The target is a DUF5615 domain-containing protein.

Target sequence: MKFIVDENISHRTIKFLKELGYDVEGVPEHLKGSDDETIVNLAIEEDRFVITLDLDFGRIYYFSRREEVGIIVLRVRLPIVERVNLVLDKFFRTANLEELGKCLIVLDEKKFRVRR

Starting minibinder sequence: HHTLQENAVDFFFYEYDIKAAETTKEVGYGVALANMLAVLDDFERQGVLTKEEKEELTRKLLAEINRQLAQ

Predicted structure:
Amino acid sequence: MKFIVDENISHRTIKFLKELGYDVEGVPEHLKGSDDETIVNLAIEEDRFVITLDLDFGRIYYFSRREEVGIIVLRVRLPIVERVNLVLDKFFRTANLEELGKCLIVLDEKKFRVRR
Amino acid sequence: HHTLQENAVDFFFYEYDIKAAETTKEVGYGVALANMLAVLDDFERQGVLTKEEKEELTRKLLAEINRQLAQ
């Protein structure tokens, strides 16, 4: 499973996930500052799940790209790097994203919820 | 295989779940509805949605809110 993170996710999180063996990329330099739909279109082209702190990605999912892209929306209070890393590591160890498919996942410190 | 109406209802509950969690149910549904109406207004301007379709979906969302608040 491959991932792309939006600009609100620290590069330290990208490094952490890569060191754990995940295929994770940040937004390419030439696309930084692009709107959320551009990021989603790139994710679809590269067959990547989106990881984001931006709750507005739900609008793109439901009205533009429903079931065409997988999106993880992080709902973490005080989303410092260490907390984000812990939540993502736990999620990737327990979830089967290939079985879940192109869904909208709301992920917090305790659990995840799947929306299709 | 989702209609615009189905997408809107599911997005409304996503908005409620995500953005309204730290307030009363009434205020939370009010915020979610306001956000949805802004999206529907934009769709009407784009010609994606007729005024009649927007009004029907608004009535459906209000009915659903009333059912949730009655619980």
């Amino acid at each position: 499973m491959k991932f792309i993170v939006d600009e609100n996710i620290s590069h330290r999180t990208i490094k952490f996930l890569k060191e754990l063996g995940y295929d994770v990329e940040g937004v390419p330099e030439h696309l930084k500052g692009s709107d959320d739909e551009t990021i989603v279109n790139l994710a679809i082209e590269e067959d990547r799940f989106v990881i984001t702190l931006d709750l507005d990605f739900g609008r793109i999912y439901y009205f533009s790209r429903r079931e065409e892209v997988g999106i993880i929306v992080l709902r973490v209070r005080l989303p410092i790097v260490e907390r984000v890393n812990l939540v993502l590591d736990k999620f990737f160890r327990t979830a089967n994203l290939e079985e879940l498919g192109k869904c909208l996942i709301v992920l917090d410190e305790k659990k995840f919820r799947v929306r299709r | 295989h989702h209609t615009l109406q189905e997408n809107a209802v599911d997005f409304f509950f996503y908005e409620y779940d995500i953005k309204a969690a730290e307030t009363t149910k009434e205020v939370g549904y009010g915020v979610a509805l306001a956000n949805m109406l802004a999206v529907l207004d934009d769709f009407e301007r784009q010609g994606v949605l007729t005024k009649e379709e927007k009004e029907e979906l608004t009535r459906k969302l209000l009915a659903e809110i009333n059912r949730q608040l009655a619980q």

All the structures and outcomes that follow are computed predictions, and none has been checked by experiment.

What happens if A21Y puts a large ring on the binder's first helix? Predicted binding is far weaker. Ala21 only grazes the target's Arg75, and with tyrosine there the binder has no reliable position on the target. A lightly used site may have little spare room. The starting design remains the parent, the best so far and the base for each new mutant.

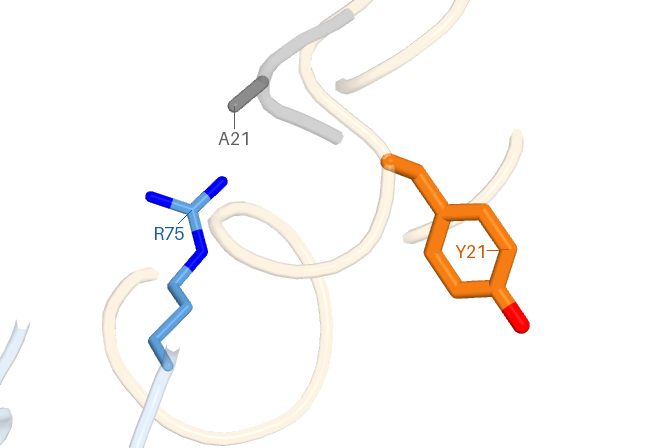
A21Y laid onto the parent's pose near target Arg75, with the old side chain gray, the new one orange and target residues blue. In every panel, a dashed line is a polar contact in that particular model; the discussion ignores those that don't recur across predictions.

How does I18E, on the same helix, fare? The calculation strongly disfavors it. Ile18 rests against the target's Leu55, Arg75 and Val106, and its backbone hydrogen-bonds to Arg75. The mutant finds no convincing fit. Glutamate might seem a natural partner for arginine, but burying its charge against leucine and valine probably costs too much.

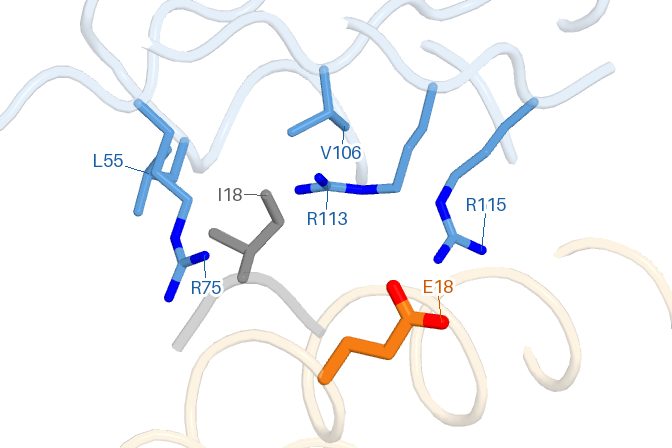
I18E laid onto the parent's pose, with target Leu55, Arg75, Val106, Arg113 and Arg115.

And the opposite exchange next door, D17L? Predicted binding is much weaker, and the placement becomes uncertain. Asp17 forms salt bridges with Arg113 and Arg115 on a target strand. Leucine has a similar shape but no charge, which suggests that charge is what this site needs.

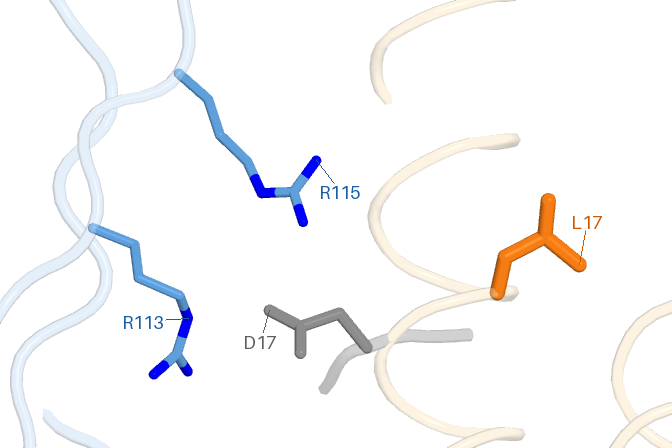
D17L laid onto the parent's pose, with target Arg113 and Arg115.

What does E22R, a charge reversal farther along the first helix, do? It is heavily disfavored by the calculation. Glu22 makes a salt bridge with the target's Arg77, whereas the mutant yields no dependable complex. A likely reason is that an attraction has been removed and a repulsion put in its place.

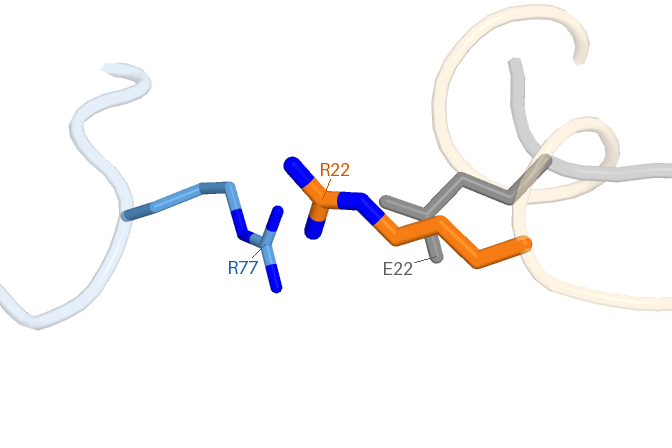
E22R with target Arg77.

Moving to the second helix, what should we expect of M36R? Predicted binding weakens sharply. Met36 lies against Phe63 on a target helix, and with arginine the binder cannot be placed with confidence. Both side chains are long and flexible, so the trouble may be the charge beside a hydrophobic contact.

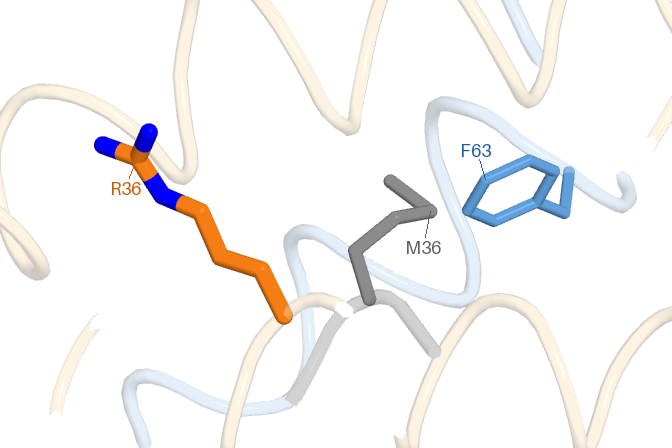
M36R laid onto the parent's pose, with target Phe63.

What if one hydrophobic residue replaces another, as in F11I on the first helix? The calculation disfavors this by a wide margin. Phe11 spans the target's Gly58, Arg59, Tyr62 and Phe63, while the mutant has no well-defined binding mode. Glycine leaves room on a helix for a flat ring, and the shorter, branched isoleucine probably cannot fill it.

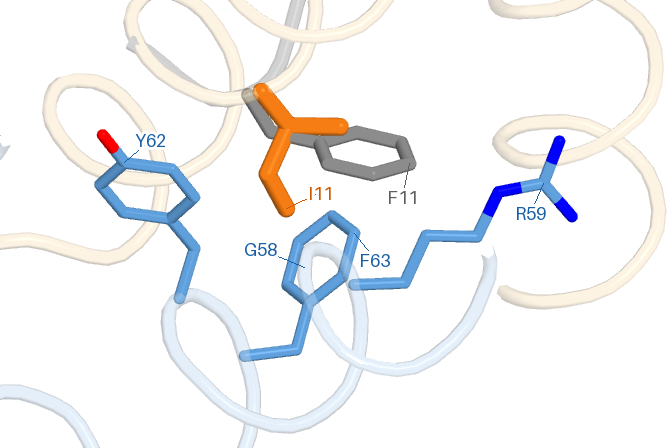
F11I with target Gly58, Arg59, Tyr62 and Phe63.

How about K60E, a charge reversal on the third helix? Predicted binding is essentially unchanged. Neither lysine nor glutamate keeps up any contact with the target here, so extra negative charge seems to offer little away from the interface. The mutation is not kept.

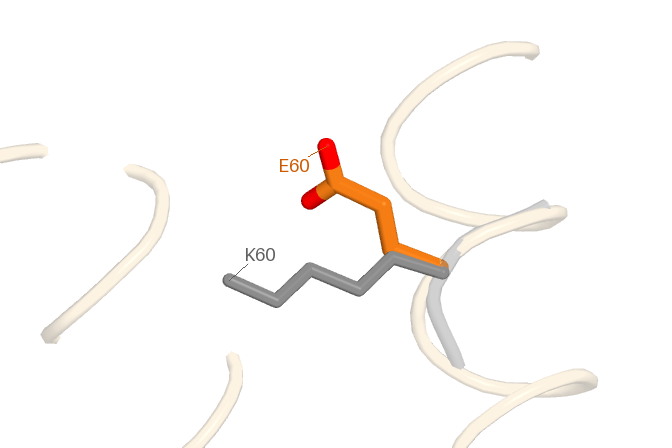
K60E, with no target residue close enough to draw.

What comes of H2Y, in the loop at the binder's N-terminus? Predicted binding is stronger. His2 touches Arg66 in a target loop; tyrosine keeps that contact and also reaches the target's Glu67, packing against it and forming a hydrogen bond. Its longer reach plausibly explains the gain. Elsewhere, the binder's Val39 picks up a contact with the target's Arg59. This mutant becomes the parent.

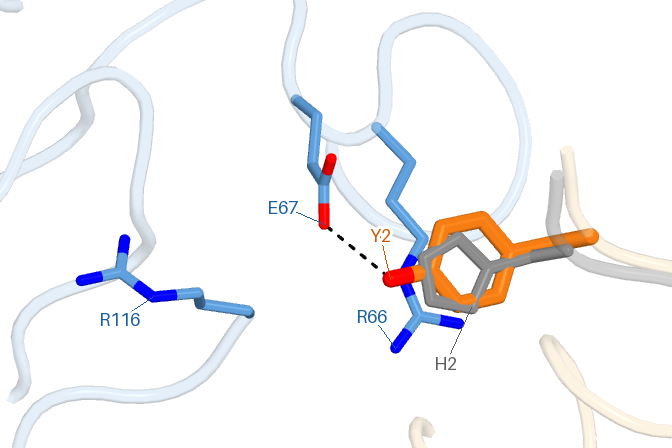
H2Y with target Arg66, Glu67 and Arg116.

With Tyr2 in place, what is the effect of A21E? The calculation disfavors it. Where alanine merely brushes the target's Arg75, glutamate forms salt bridges with Arg75 and Arg113, and the binder's Met36 regains a contact with the target's Phe63. But the new carboxylate also sits near the target's Asp108. That repulsion, along with the cost of shedding water, may outweigh the added bridges, and Ala21 stays.

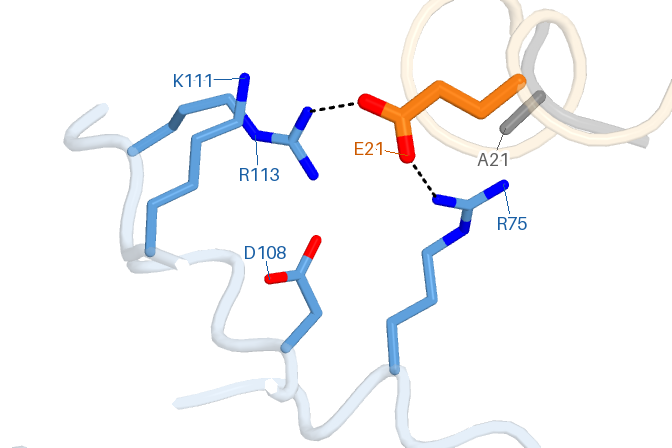
A21E with target Arg75, Asp108, Lys111 and Arg113.

What about F43L, a smaller hydrophobic residue on the second helix? Predicted binding is weaker. Leucine still meets the target's Phe63, as Phe43 does, so the partner alone does not explain the difference. Two aromatic rings may simply pack more fully here.

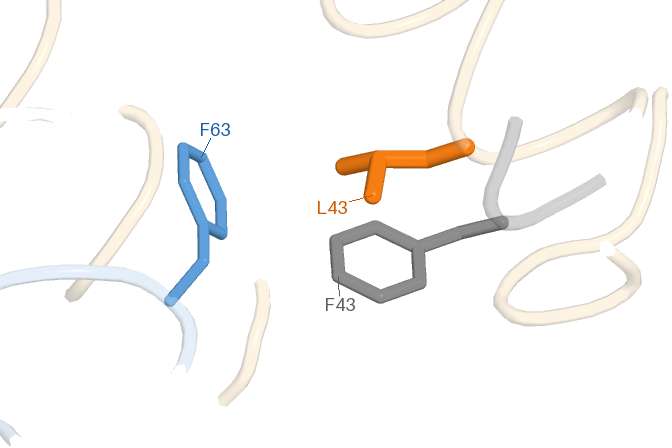
F43L with target Phe63.

Suppose E22A trims a first-helix side chain to a methyl group: what then? The mutant is strongly disfavored by the calculation. In this parent, Glu22 pairs with the target's Arg75, and with alanine no trustworthy arrangement emerges. Since alanine adds no repulsion, losing the acid may be enough to account for both this result and that of E22R.

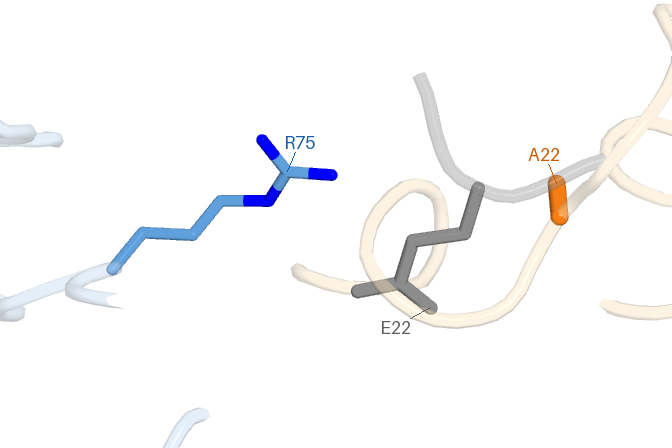
E22A laid onto the parent's pose, with target Arg75.

How does F11I behave now that the parent carries Tyr2? Predicted binding is again far weaker. Phe11 still covers the target's Gly58, Arg59, Tyr62 and Phe63, and isoleucine again leaves the docking unresolved. The added loop contact apparently cannot make up for this ring.

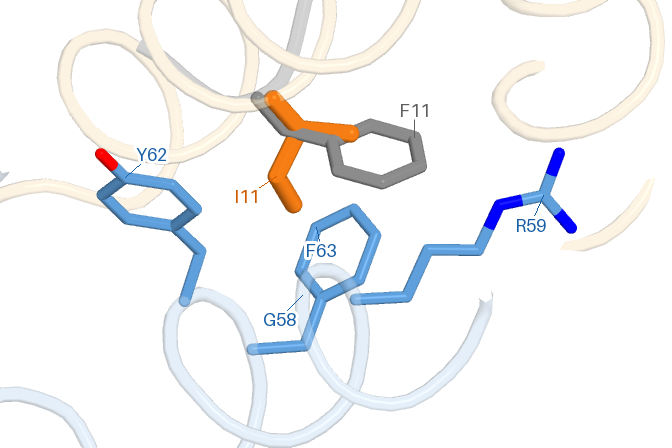
F11I with target Gly58, Arg59, Tyr62 and Phe63.

What follows if F43W enlarges a ring on the second helix? Predicted binding drops steeply. Tryptophan keeps the contact with the target's Phe63, but the binder's Val39, one turn away, loses both Arg59 and Phe63 of the target. The bulkier ring probably holds its neighbor off the surface. Of the three residues compared here, phenylalanine appears the best fit.

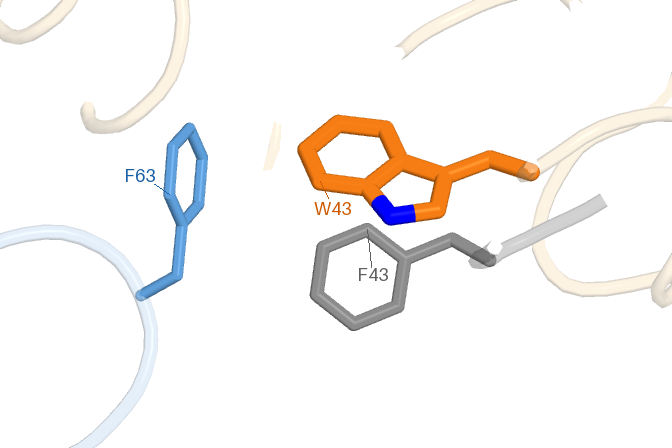
F43W with target Phe63.

And A8F, which adds a ring early in the first helix? The calculation heavily disfavors it. Ala8 tucks against the target's Phe63, and the mutant settles into no clear complex. The surfaces probably approach so closely that a methyl group fits and a ring does not.

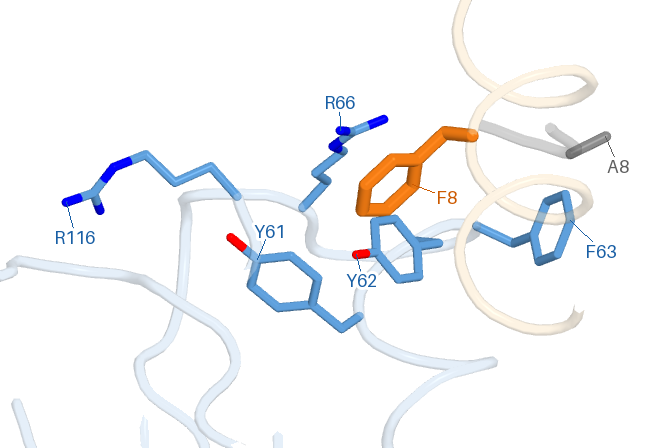
A8F laid onto the parent's pose, with target Tyr61, Tyr62, Phe63, Arg66 and Arg116.

What does D17E, one extra methylene on the first helix, do? Predicted binding is far stronger. Glutamate bridges to the same target residues as aspartate, Arg113 and Arg115. Meanwhile the binder's Ile18 loses its backbone hydrogen bond to the target's Arg75, and the binder's Lys19 comes near that arginine's like charge. These contacts do not explain the gain, though the longer side chain may meet its two partners with less strain. The parent is now H2Y+D17E.

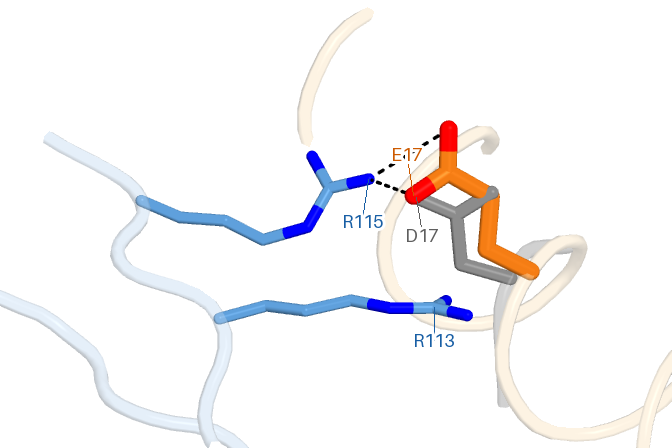
D17E with target Arg113 and Arg115.

How does this parent respond to I18T? The mutation is strongly disfavored by the calculation. Like isoleucine, threonine touches the target's Leu55, Arg75 and Val106. The backbone hydrogen bond to Arg75 even returns, and the binder's Lys19 is no longer close to that arginine. Yet threonine is smaller and more polar, and together with I18E this suggests that hydrophobic bulk matters more here than either change.

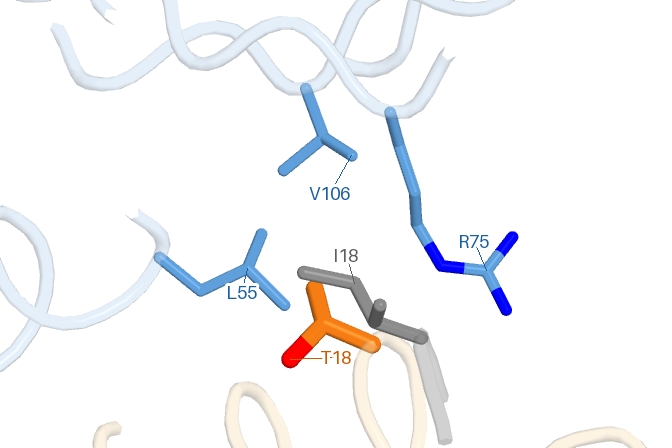
I18T with target Leu55, Arg75 and Val106.

Back in the N-terminal loop, what is the result of Y2K? Predicted binding is weaker. Lysine could in principle pair with the target's Glu67, but in the model it loses tyrosine's packing and hydrogen bond there. It lies only against the target's Arg66, where the two positive charges presumably repel. Tyr2 is retained.

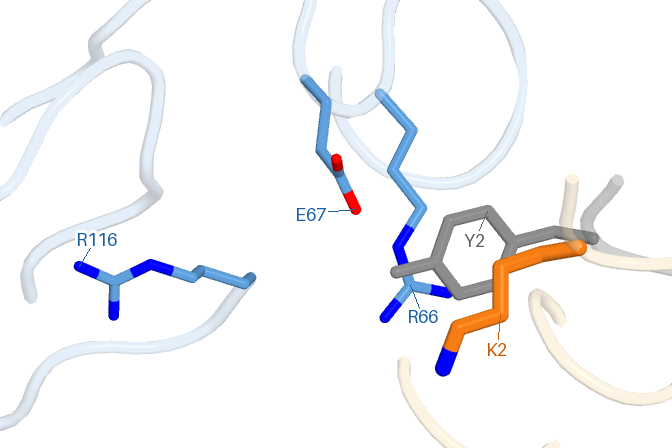
Y2K with target Arg66, Glu67 and Arg116.

What does A8F do on the H2Y+D17E parent? Once more, predicted binding is much weaker. The close contact of Ala8 with the target's Phe63 gives way to a binder with no reliable placement. The same result on two parents supports the inference that this site has little room.

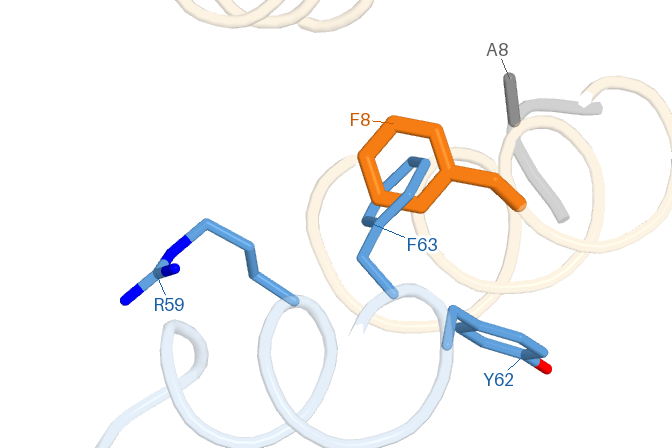
A8F laid onto the parent's pose, with target Arg59, Tyr62 and Phe63.

The best design overall is H2Y+D17E, with a confidently modelled interface and far stronger predicted binding than the start.

Final sequence: HYTLQENAVDFFFYEYEIKAAETTKEVGYGVALANMLAVLDDFERQGVLTKEEKEELTRKLLAEINRQLAQ

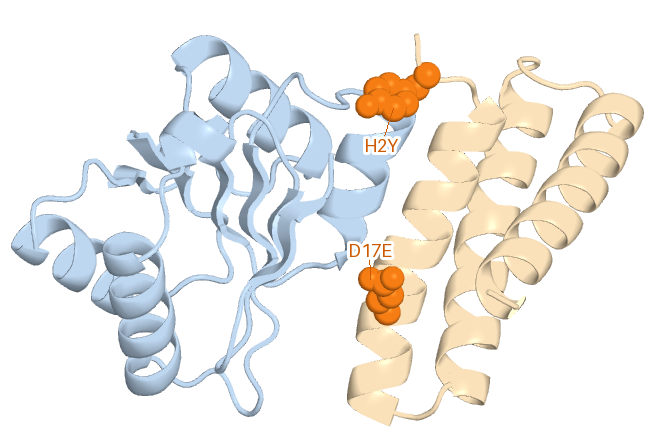
The final complex, with the target pale blue, the binder pale orange and the side chains changed by H2Y+D17E as orange spheres.

So what does this target want from a binder? Around its Tyr62 and Phe63, the predictions favor hydrophobic side chains of closely matched size: a small alanine at binder position 8 and phenylalanines at 11 and 43, alongside Leu4 and Val39. Against the target's Leu55 and Val106, they favor a nonpolar residue such as isoleucine at 18. The binder's Asn7, Asp10 and Tyr14 also carry the modelled interface, each packing against the target's Tyr62 and adding polar contacts, but no mutant probes them.

Toward the target's arginines, the predictions favor acids in particular places: at binder position 17, glutamate more than aspartate, facing Arg113 and Arg115, and glutamate at 22, facing Arg75. At position 2 they favor tyrosine, which reaches both Arg66 and Glu67 of the target loop.

They disfavor enlarging the binder's Ala8 or Ala21, swapping the ring at 11 for isoleucine, resizing the side chain at 43, making 18 polar, removing the acid at 17 or 22, and placing positive charge at 2, 22 or 36. An added salt bridge or hydrogen bond does not by itself strengthen predicted binding; the side chain also has to suit the space and the charges around it.